# Reshaping a nanobody against a Holdemania glycosyltransferase

The target is a family 2 glycosyltransferase from Holdemania, possibly a single domain of the protein. The site is a helix and the loop after it, presenting polar, acidic and aromatic side chains.

Target sequence: MKTLVIIPAYNESSNIVNVINNLDNYYNNYDYIVINDCSTDNTESILNVNNIRHITLPVNLGLAGAVQTGYKYAWENGYECAIQFDGDGQHEAIFISTMIKEIEKGADIVQWH

Starting nanobody: QVKLEESGGGLVQAGGSLRLSCAASERAFSSLPVAWFRQAPGAEREFVAVILRFGGSTYYADSVKGRFTISRDNAKVTVYLQMNNLKREDTAVYFCAVLEEPGYVNSPEDYDYWGQGTQVTVSS

The predicted pose of the binder on its target:
Amino acid sequence: MKTLVIIPAYNESSNIVNVINNLDNYYNNYDYIVINDCSTDNTESILNVNNIRHITLPVNLGLAGAVQTGYKYAWENGYECAIQFDGDGQHEAIFISTMIKEIEKGADIVQWH
Amino acid sequence: QVKLEESGGGLVQAGGSLRLSCAASERAFSSLPVAWFRQAPGAEREFVAVILRFGGSTYYADSVKGRFTISRDNAKVTVYLQMNNLKREDTAVYFCAVLEEPGYVNSPEDYDYWGQGTQVTVSS
């Protein structure tokens, strides 16, 4: 299942590299993209220096707007599944594998009712 | 079946350099994490370095940071480990491995394909 992990970011200069390192520590077959929601700190320059795949919004849309941008990108680029992953460093990358499996199982469970 | 072939090991004096190579039989490995592990006599396999998909991010064990560099040549389907300023404690059999199924990049138990290993011996 072609899966995109969407990482909304607003003023995450102190955290975003750790979030990406945490994702990289557990290999899974998904892509990720940061949606930089018009940050006012040095988030953009940190993303560029570290070669982190991202889209920078020209205006601040807030969390919901950043996430919707990610879903639109996923749709336009042929992803079958898109998952929001918070950029605050609180989530383990292994949870993404579990969420993908539960989404697949959830569809199977619904079909069997 | 995947085949991994390590080369470039040997005897070197402390402070010297070696470059290890890991050639893969299948081009699809350009899209997978490739790591080096090492095993000293009487020890468990120890993580050394990993390069992520498409020549992406690299990560190193603390003991080799600044001395070792992992790199990938996707055209040759080959991963390299450049080892500089070698120390006696770097003496080990070095293995390359490929991670295909989901798993932790620094955990040898999670790796799916392994080479046969190449001996590196650092003399004082």
């Amino acid at each position: 299942m072609k899966t995109l992990v969407i990482i909304p970011a607003y003023n995450e200069s102190s955290n975003i590299v750790n979030v990406i390192n945490n994702l990289d520590n557990y290999y899974n077959n998904y892509d990720y993209i940061v949606i930089n929601d018009c940050s006012t700190d040095n988030t953009e320059s940190i993303l560029n220096v570290n070669n982190i795949r991202h889209i920078t919004l020209p205006v601040n849309l807030g969390l919901a707007g950043a996430v919707q941008t990610g879903y639109k990108y996923a749709w336009e680029n042929g992803y079958e599944c898109a998952i929001q992953f918070d950029g605050d460093g609180q989530h383990e990358a292994i949870f993404i594998s579990t969420m993908i499996k539960e989404i697949e199982k959830g569809a199977d469970i619904v079909q069997w009712h | 079946q995947v085949k991994l072939e390590e080369s470039g090991g040997g005897l070197v004096q402390a402070g010297g350099s070696l470059r290890l190579s890991c050639a893969a039989s299948e081009r699809a490995f350009s899209s997978l994490p490739v790591a080096w592990f090492r095993q000293a006599p009487g020890a468990e396999r120890e993580f050394v370095a990993v390069i992520l998909r498409f020549g992406g991010s690299t990560y190193y064990a603390d003991s080799v940071k600044g001395r070792f560099t992992i790199s990938r040549d996707n055209a040759k389907v080959t991963v390299y480990l450049q080892m500089n300023n070698l120390k006696r404690e770097d003496t080990a059999v070095y293995f390359c491995a490929v991670l295909e199924e989901p798993g932790y990049v620094n955990s040898p138990e999670d790796y799916d394909y392994w080479g046969q290993g190449t001996q590196v011996t650092v003399s004082s």

Residues are numbered sequentially along each chain, not by an antibody scheme. Initially, the binder's CDR2 loop meets target Asn21, Asp24, Tyr30 and Asp31, CDR3 follows Asn25 through Asn28, and CDR1 touches Tyr27.

All structures and binding changes here are computed, not measured. Each step modifies the reference, meaning the best design so far.

## 1. What does S57R/P102Q/Y104W do?

Prediction: It is expected to help greatly.

In CDR2, Ser57 offers one hydrogen bond to target Asp24. The longer, positive arginine forms a salt bridge there, hydrogen-bonds to Asn21 and the Asn50 backbone, and rests against Ile20 and Asn51. In CDR3, Gln102 adds a hydrogen bond to target Ser97, while the broader ring of Trp104 keeps target Asn25 and Tyr26 and reaches Ile94. Extra reach plausibly explains the gain, though no replacement is tested alone. All three enter the reference.

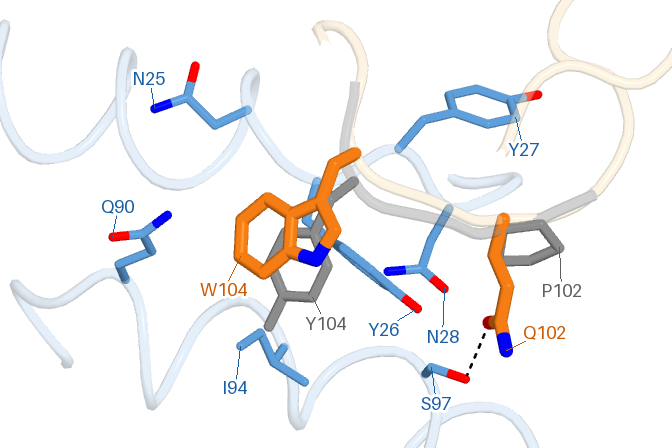
P102Q/Y104W near target Tyr26, Ile94 and Ser97, with old side chains gray, new ones orange and target residues blue. Dashes in these pictures mark polar contacts in a single prediction; only those that persist from model to model count as bonds in the text.

## 2. How does L52F/L99N/G103I fare?

Prediction: By the score, it is far inferior.

In the reference, binder Leu52 leans on target Asp24, while binder Leu99 and Gly103 hold Tyr27 through packing and a backbone hydrogen bond, respectively. The variant cannot be placed reliably, so contacts cannot identify the cause.

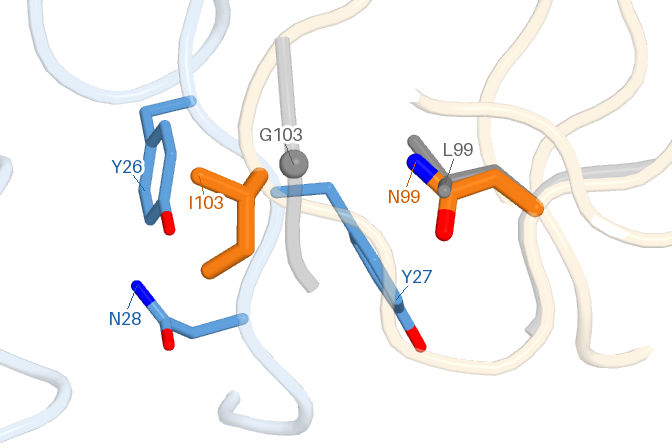
G103I/L99N overlaid on the reference pose, near target Tyr26, Tyr27 and Asn28.

## 3. What about G103D alone?

Prediction: This replacement is expected to hurt badly.

Gly103 in CDR3 pairs backbone to backbone with target Tyr27. With aspartate, no dependable pose emerges. That close approach may leave no room for a side chain, or require a bend that glycine adopts most easily.

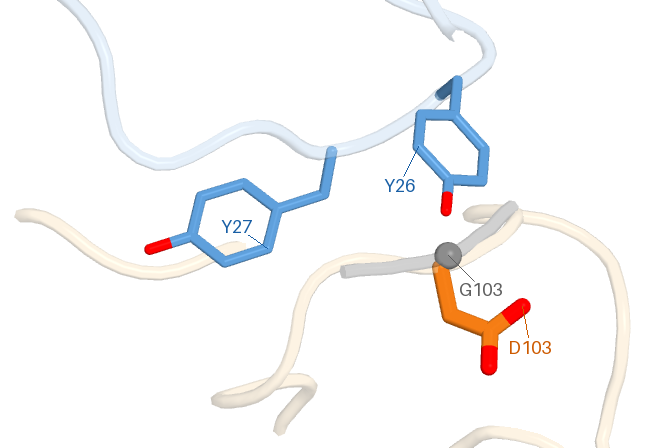
G103D beside target Tyr26 and Tyr27.

## 4. Where does P33R/G55Y/G103S lead?

Prediction: The variant is far inferior by the score.

Binder Pro33 normally touches target Tyr27, and the backbone of binder Gly55 bonds to Asn51. The new arrangement is uncertain. Losing Gly103 could be enough, although the two bulky additions may contribute.

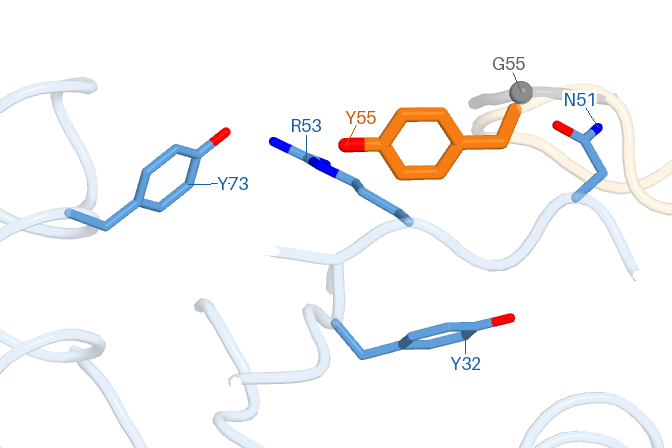
G55Y overlaid on the reference pose, near target Tyr32, Asn51 and Tyr73.

## 5. What follows from F54M/Y59F/G103T?

Prediction: Together, these are expected to hurt severely.

In CDR2, Phe54 lies against target Asp31, and Tyr59 hydrogen-bonds to Asn21 and Asp24. Phenylalanine at 59 lacks the hydroxyl for those bonds. With no trustworthy pose and Gly103 replaced again, the effects cannot be separated.

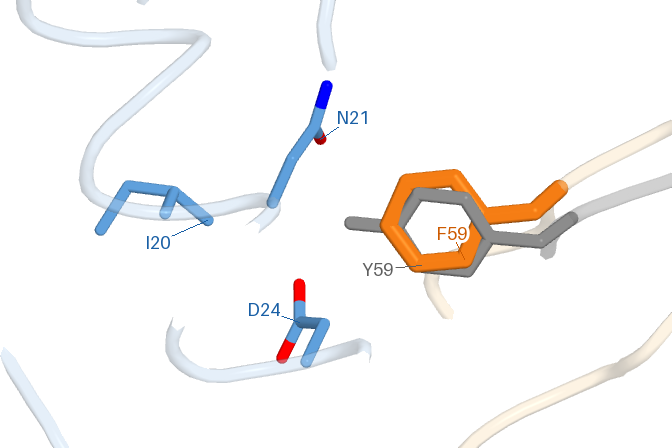
Y59F beside target Ile20, Asn21 and Asp24.

## 6. How does L52M/R57N/Q102V compare?

Prediction: It scores as far inferior to the reference.

Binder Leu52, beside target Asp24, becomes more flexible. Asparagine at 57 cannot make the salt bridge to Asp24, nor can valine's side chain at 102 bond to target Ser97. These are plausible costs, but the variant's placement is unresolved.

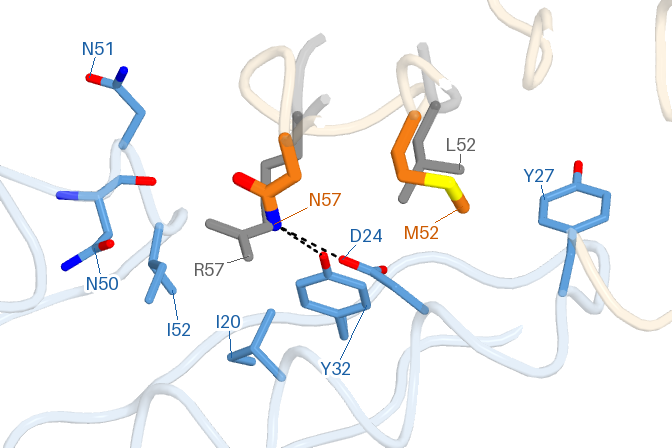
R57N/L52M near target Ile20, Asp24 and Asn50.

## 7. What happens with L32V/L52S/R53I?

Prediction: The combination is expected to hurt.

Binder position 32 only grazes target Tyr27 either way. The small Ser52 gives up most of leucine's contact with target Asp24. Binder Arg53 packs against Tyr27 and hydrogen-bonds to Asn29, whereas isoleucine merely brushes Tyr27 and Tyr30. CDR2 appears to lose its close fit.

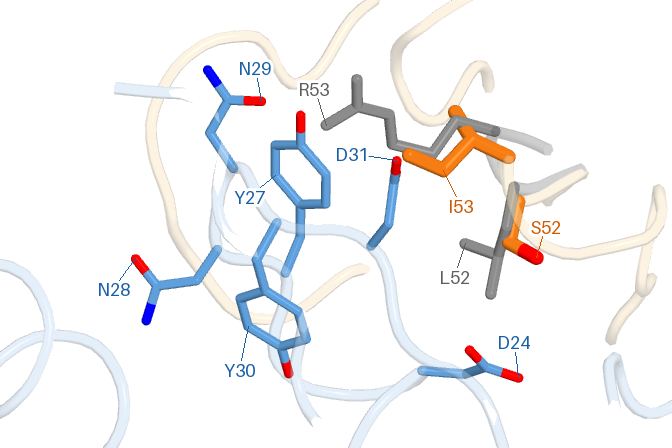
R53I/L52S near target Asp24, Tyr27 and Asn29.

## 8. What does L32E/L52I/N106D change?

Prediction: This design is superior by the score and becomes the reference.

Glu32 in CDR1 settles against target Tyr27, which leucine hardly reaches. Binder Ile52, still hydrophobic but differently branched, touches Tyr27 as well as Asp24. Neighboring Arg53 trades its bond to target Asn29 for a salt bridge with Asp24 and contact with Tyr32, while binder Gln102 leaves Tyr26. Position 106 has no consistent target contact before or after. Closer enclosure of Asp24 and Tyr27 may explain the gain.

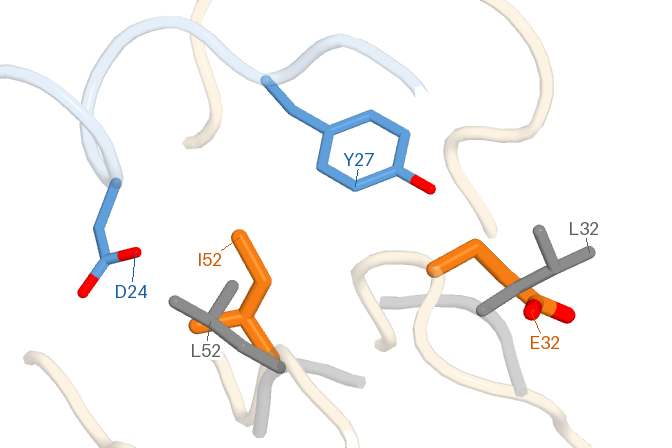
L52I/L32E beside target Asp24 and Tyr27.

## 9. What comes of E32D/R57N/W104V?

Prediction: It is expected to hurt considerably.

All three binder side chains shrink. Asp32 scarcely reaches target Tyr27. Asn57 hydrogen-bonds to target Asp24 and Tyr32 but forfeits arginine's salt bridge and wider network. Val104 retains target Tyr26 while losing Asn25 and Ile94. Reach again seems to matter.

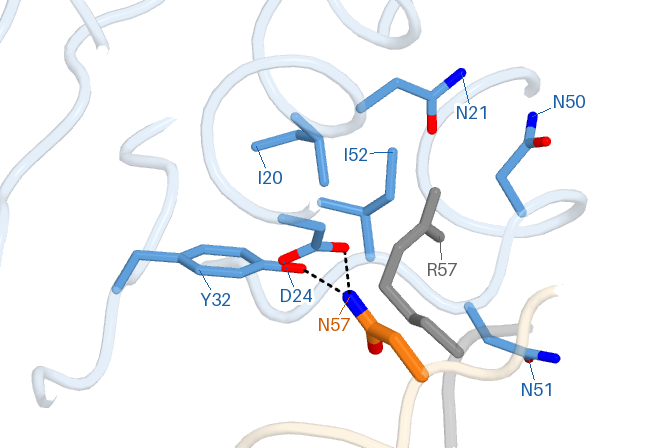
R57N among target Asn21, Asp24, Tyr32 and Asn50.

## 10. How does R53S/Y59F/L99S perform?

Prediction: The score marks it as far inferior.

Binder Ser53 keeps none of arginine's steady contacts, including the salt bridge to target Asp24. Phe59 still touches target Asn21 and Asp24 but cannot hydrogen-bond to them, and Ser99 nearly loses Tyr27. The binder also shifts, perhaps because several anchors disappear together.

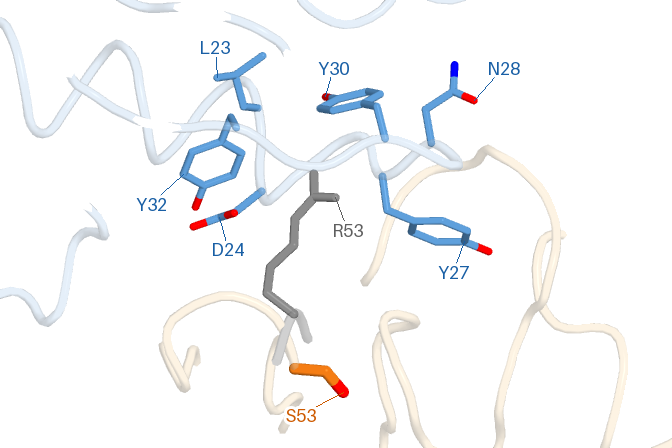
R53S near target Asp24, Tyr27, Tyr30 and Tyr32.

## 11. What is the effect of I52H/R53I/L99F?

Prediction: These replacements are expected to hurt.

Binder His52 gains a hydrogen bond to the target's Asp24 backbone but loses Tyr27, which Phe99 still contacts. Ile53 makes no lasting contact, so losing arginine's charge and reach is a likely contributor.

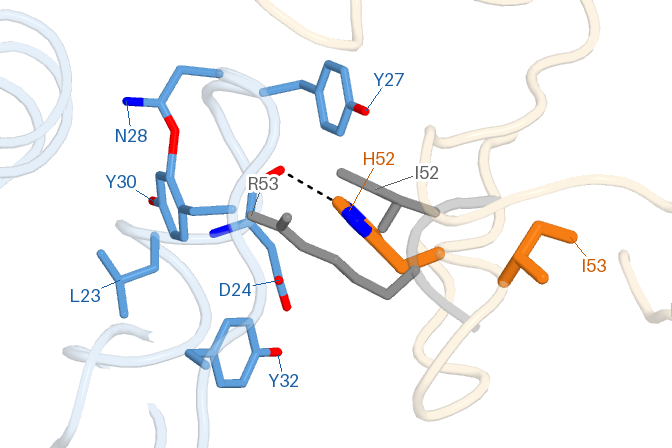
R53I/I52H near target Asp24, Tyr27 and Tyr32.

## 12. What about L99M alone?

Prediction: The score is essentially unchanged, and the reference keeps leucine.

Methionine at this CDR3 position covers target Tyr27 as leucine does, although binder Ile52 loses its contact with that ring. A similarly sized hydrophobic side chain seems to serve equally well.

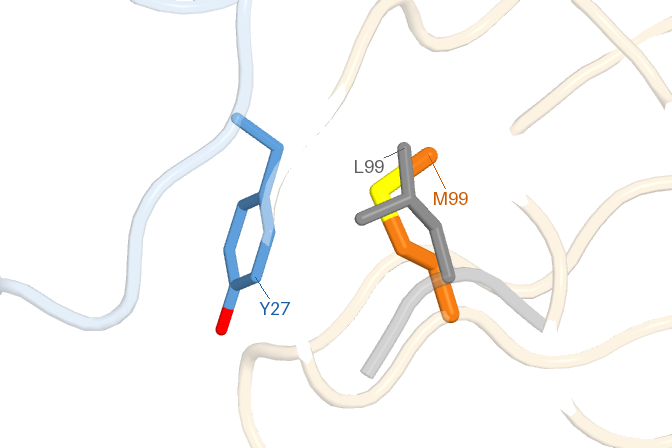
L99M beside target Tyr27.

## 13. Where does F54Y/W104V/V105T land?

Prediction: It is far inferior by the score.

In the reference, Phe54 only skims target Asp31, Trp104 spans Asn25, Tyr26 and Ile94, and Val105 packs and pairs backbones with Asn25. Removing the large ring and adding polarity next door may unsettle CDR3, but there is no reliable pose to confirm this.

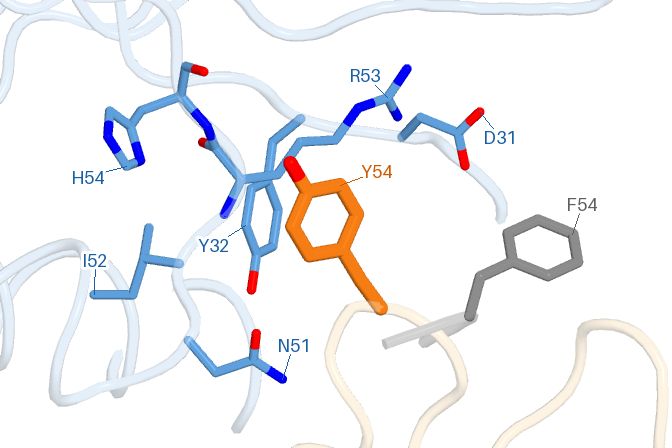
F54Y overlaid on the reference pose, near target Asp31, Tyr32 and Asn51.

## 14. What does R53K/G55T/V105T do?

Prediction: The trio is expected to hurt greatly.

Lysine preserves binder Arg53's charge but lacks the forked tip suited to engaging target Asp24 and the Tyr30 backbone together. The threonines replace residues whose backbones bond to target Asn51 and Asn25. The complex is too uncertain to single out a cause.

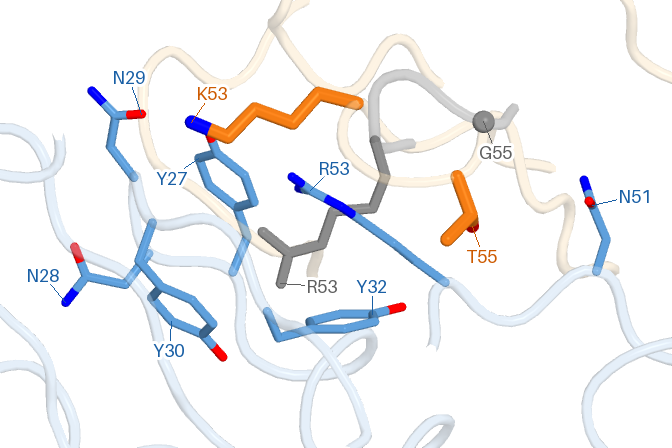
R53K/G55T overlaid on the reference pose, near target Tyr27, Tyr30 and Asn51.

## 15. How does G55V fare alone?

Prediction: It is expected to help and joins the reference.

Val55 in CDR2 keeps glycine's backbone hydrogen bond to target Asn51 and adds packing against it. Binder Arg53 also gains a bond to the target's Leu23 backbone. Valine probably fills spare room. The earlier tyrosine and threonine here come with other replacements, so their own effects are unknown.

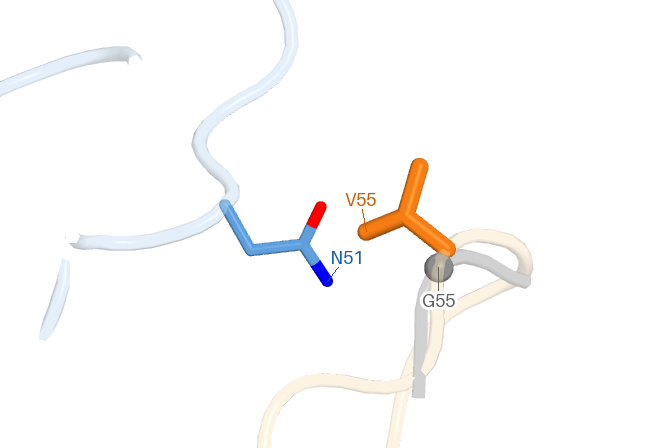
G55V beside target Asn51.

## 16. What happens with R53W/V55T/E101F?

Prediction: By the score, the result is far inferior.

Binder Trp53 loses arginine's whole network, and Thr55 leaves target Asn51, only grazing Tyr32. Binder position 101 stays marginal. Phe54 picks up contacts with the target's Asp31 and Arg53, apparently too little to compensate.

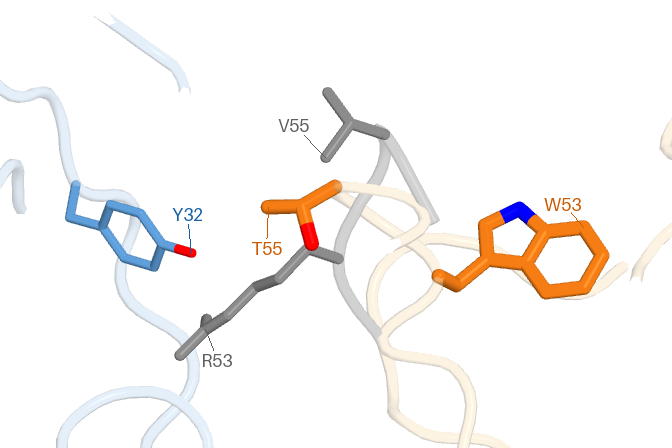
R53W/V55T near target Tyr32, with the reference binder overlaid on the new pose.

## The resulting design

The best design, from step 15, carries L32E/L52I/G55V/S57R/P102Q/Y104W/N106D. It is far superior to the start by the score, with moderate confidence in its predicted interface.

Final sequence: QVKLEESGGGLVQAGGSLRLSCAASERAFSSEPVAWFRQAPGAEREFVAVIIRFVGRTYYADSVKGRFTISRDNAKVTVYLQMNNLKREDTAVYFCAVLEEQGWVDSPEDYDYWGQGTQVTVSS

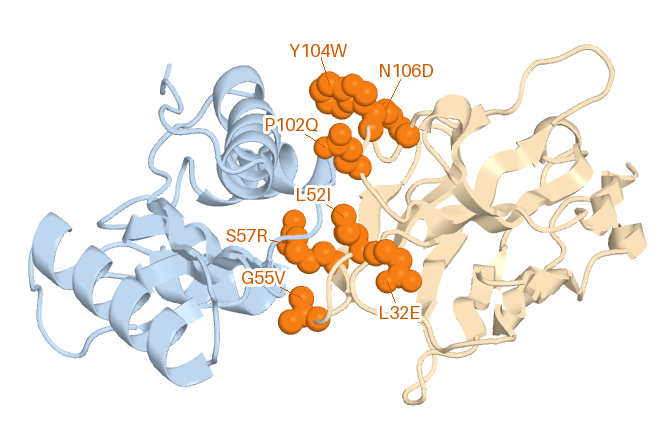
The final complex, with the target pale blue, the binder pale orange and side chains that differ from the start as orange spheres.

## What this target wants

Around target Asp24, the predictions favor long, positive side chains and hydrogen-bond donors: binder Arg53, Arg57 and Tyr59. Compact hydrophobic residues complete CDR2, with Ile52 against target Asp24 and Tyr27, and Val55 against Asn51.

Target Tyr27 is the packing center, also met by binder Glu32, Pro33 and leucine or methionine at 99. The favored CDR3 pairs backbones with the target through Gly103 and Val105, with polar Gln102 at target Asn28 and the large Trp104 ring reaching Gln90 and Ile94.

The predictions argue against replacing binder Gly103, most directly with aspartate. They also disfavor replacing Arg53, shortening positions 57 or 104, and removing the Tyr59 hydroxyl, though those cautions rest on combined replacements.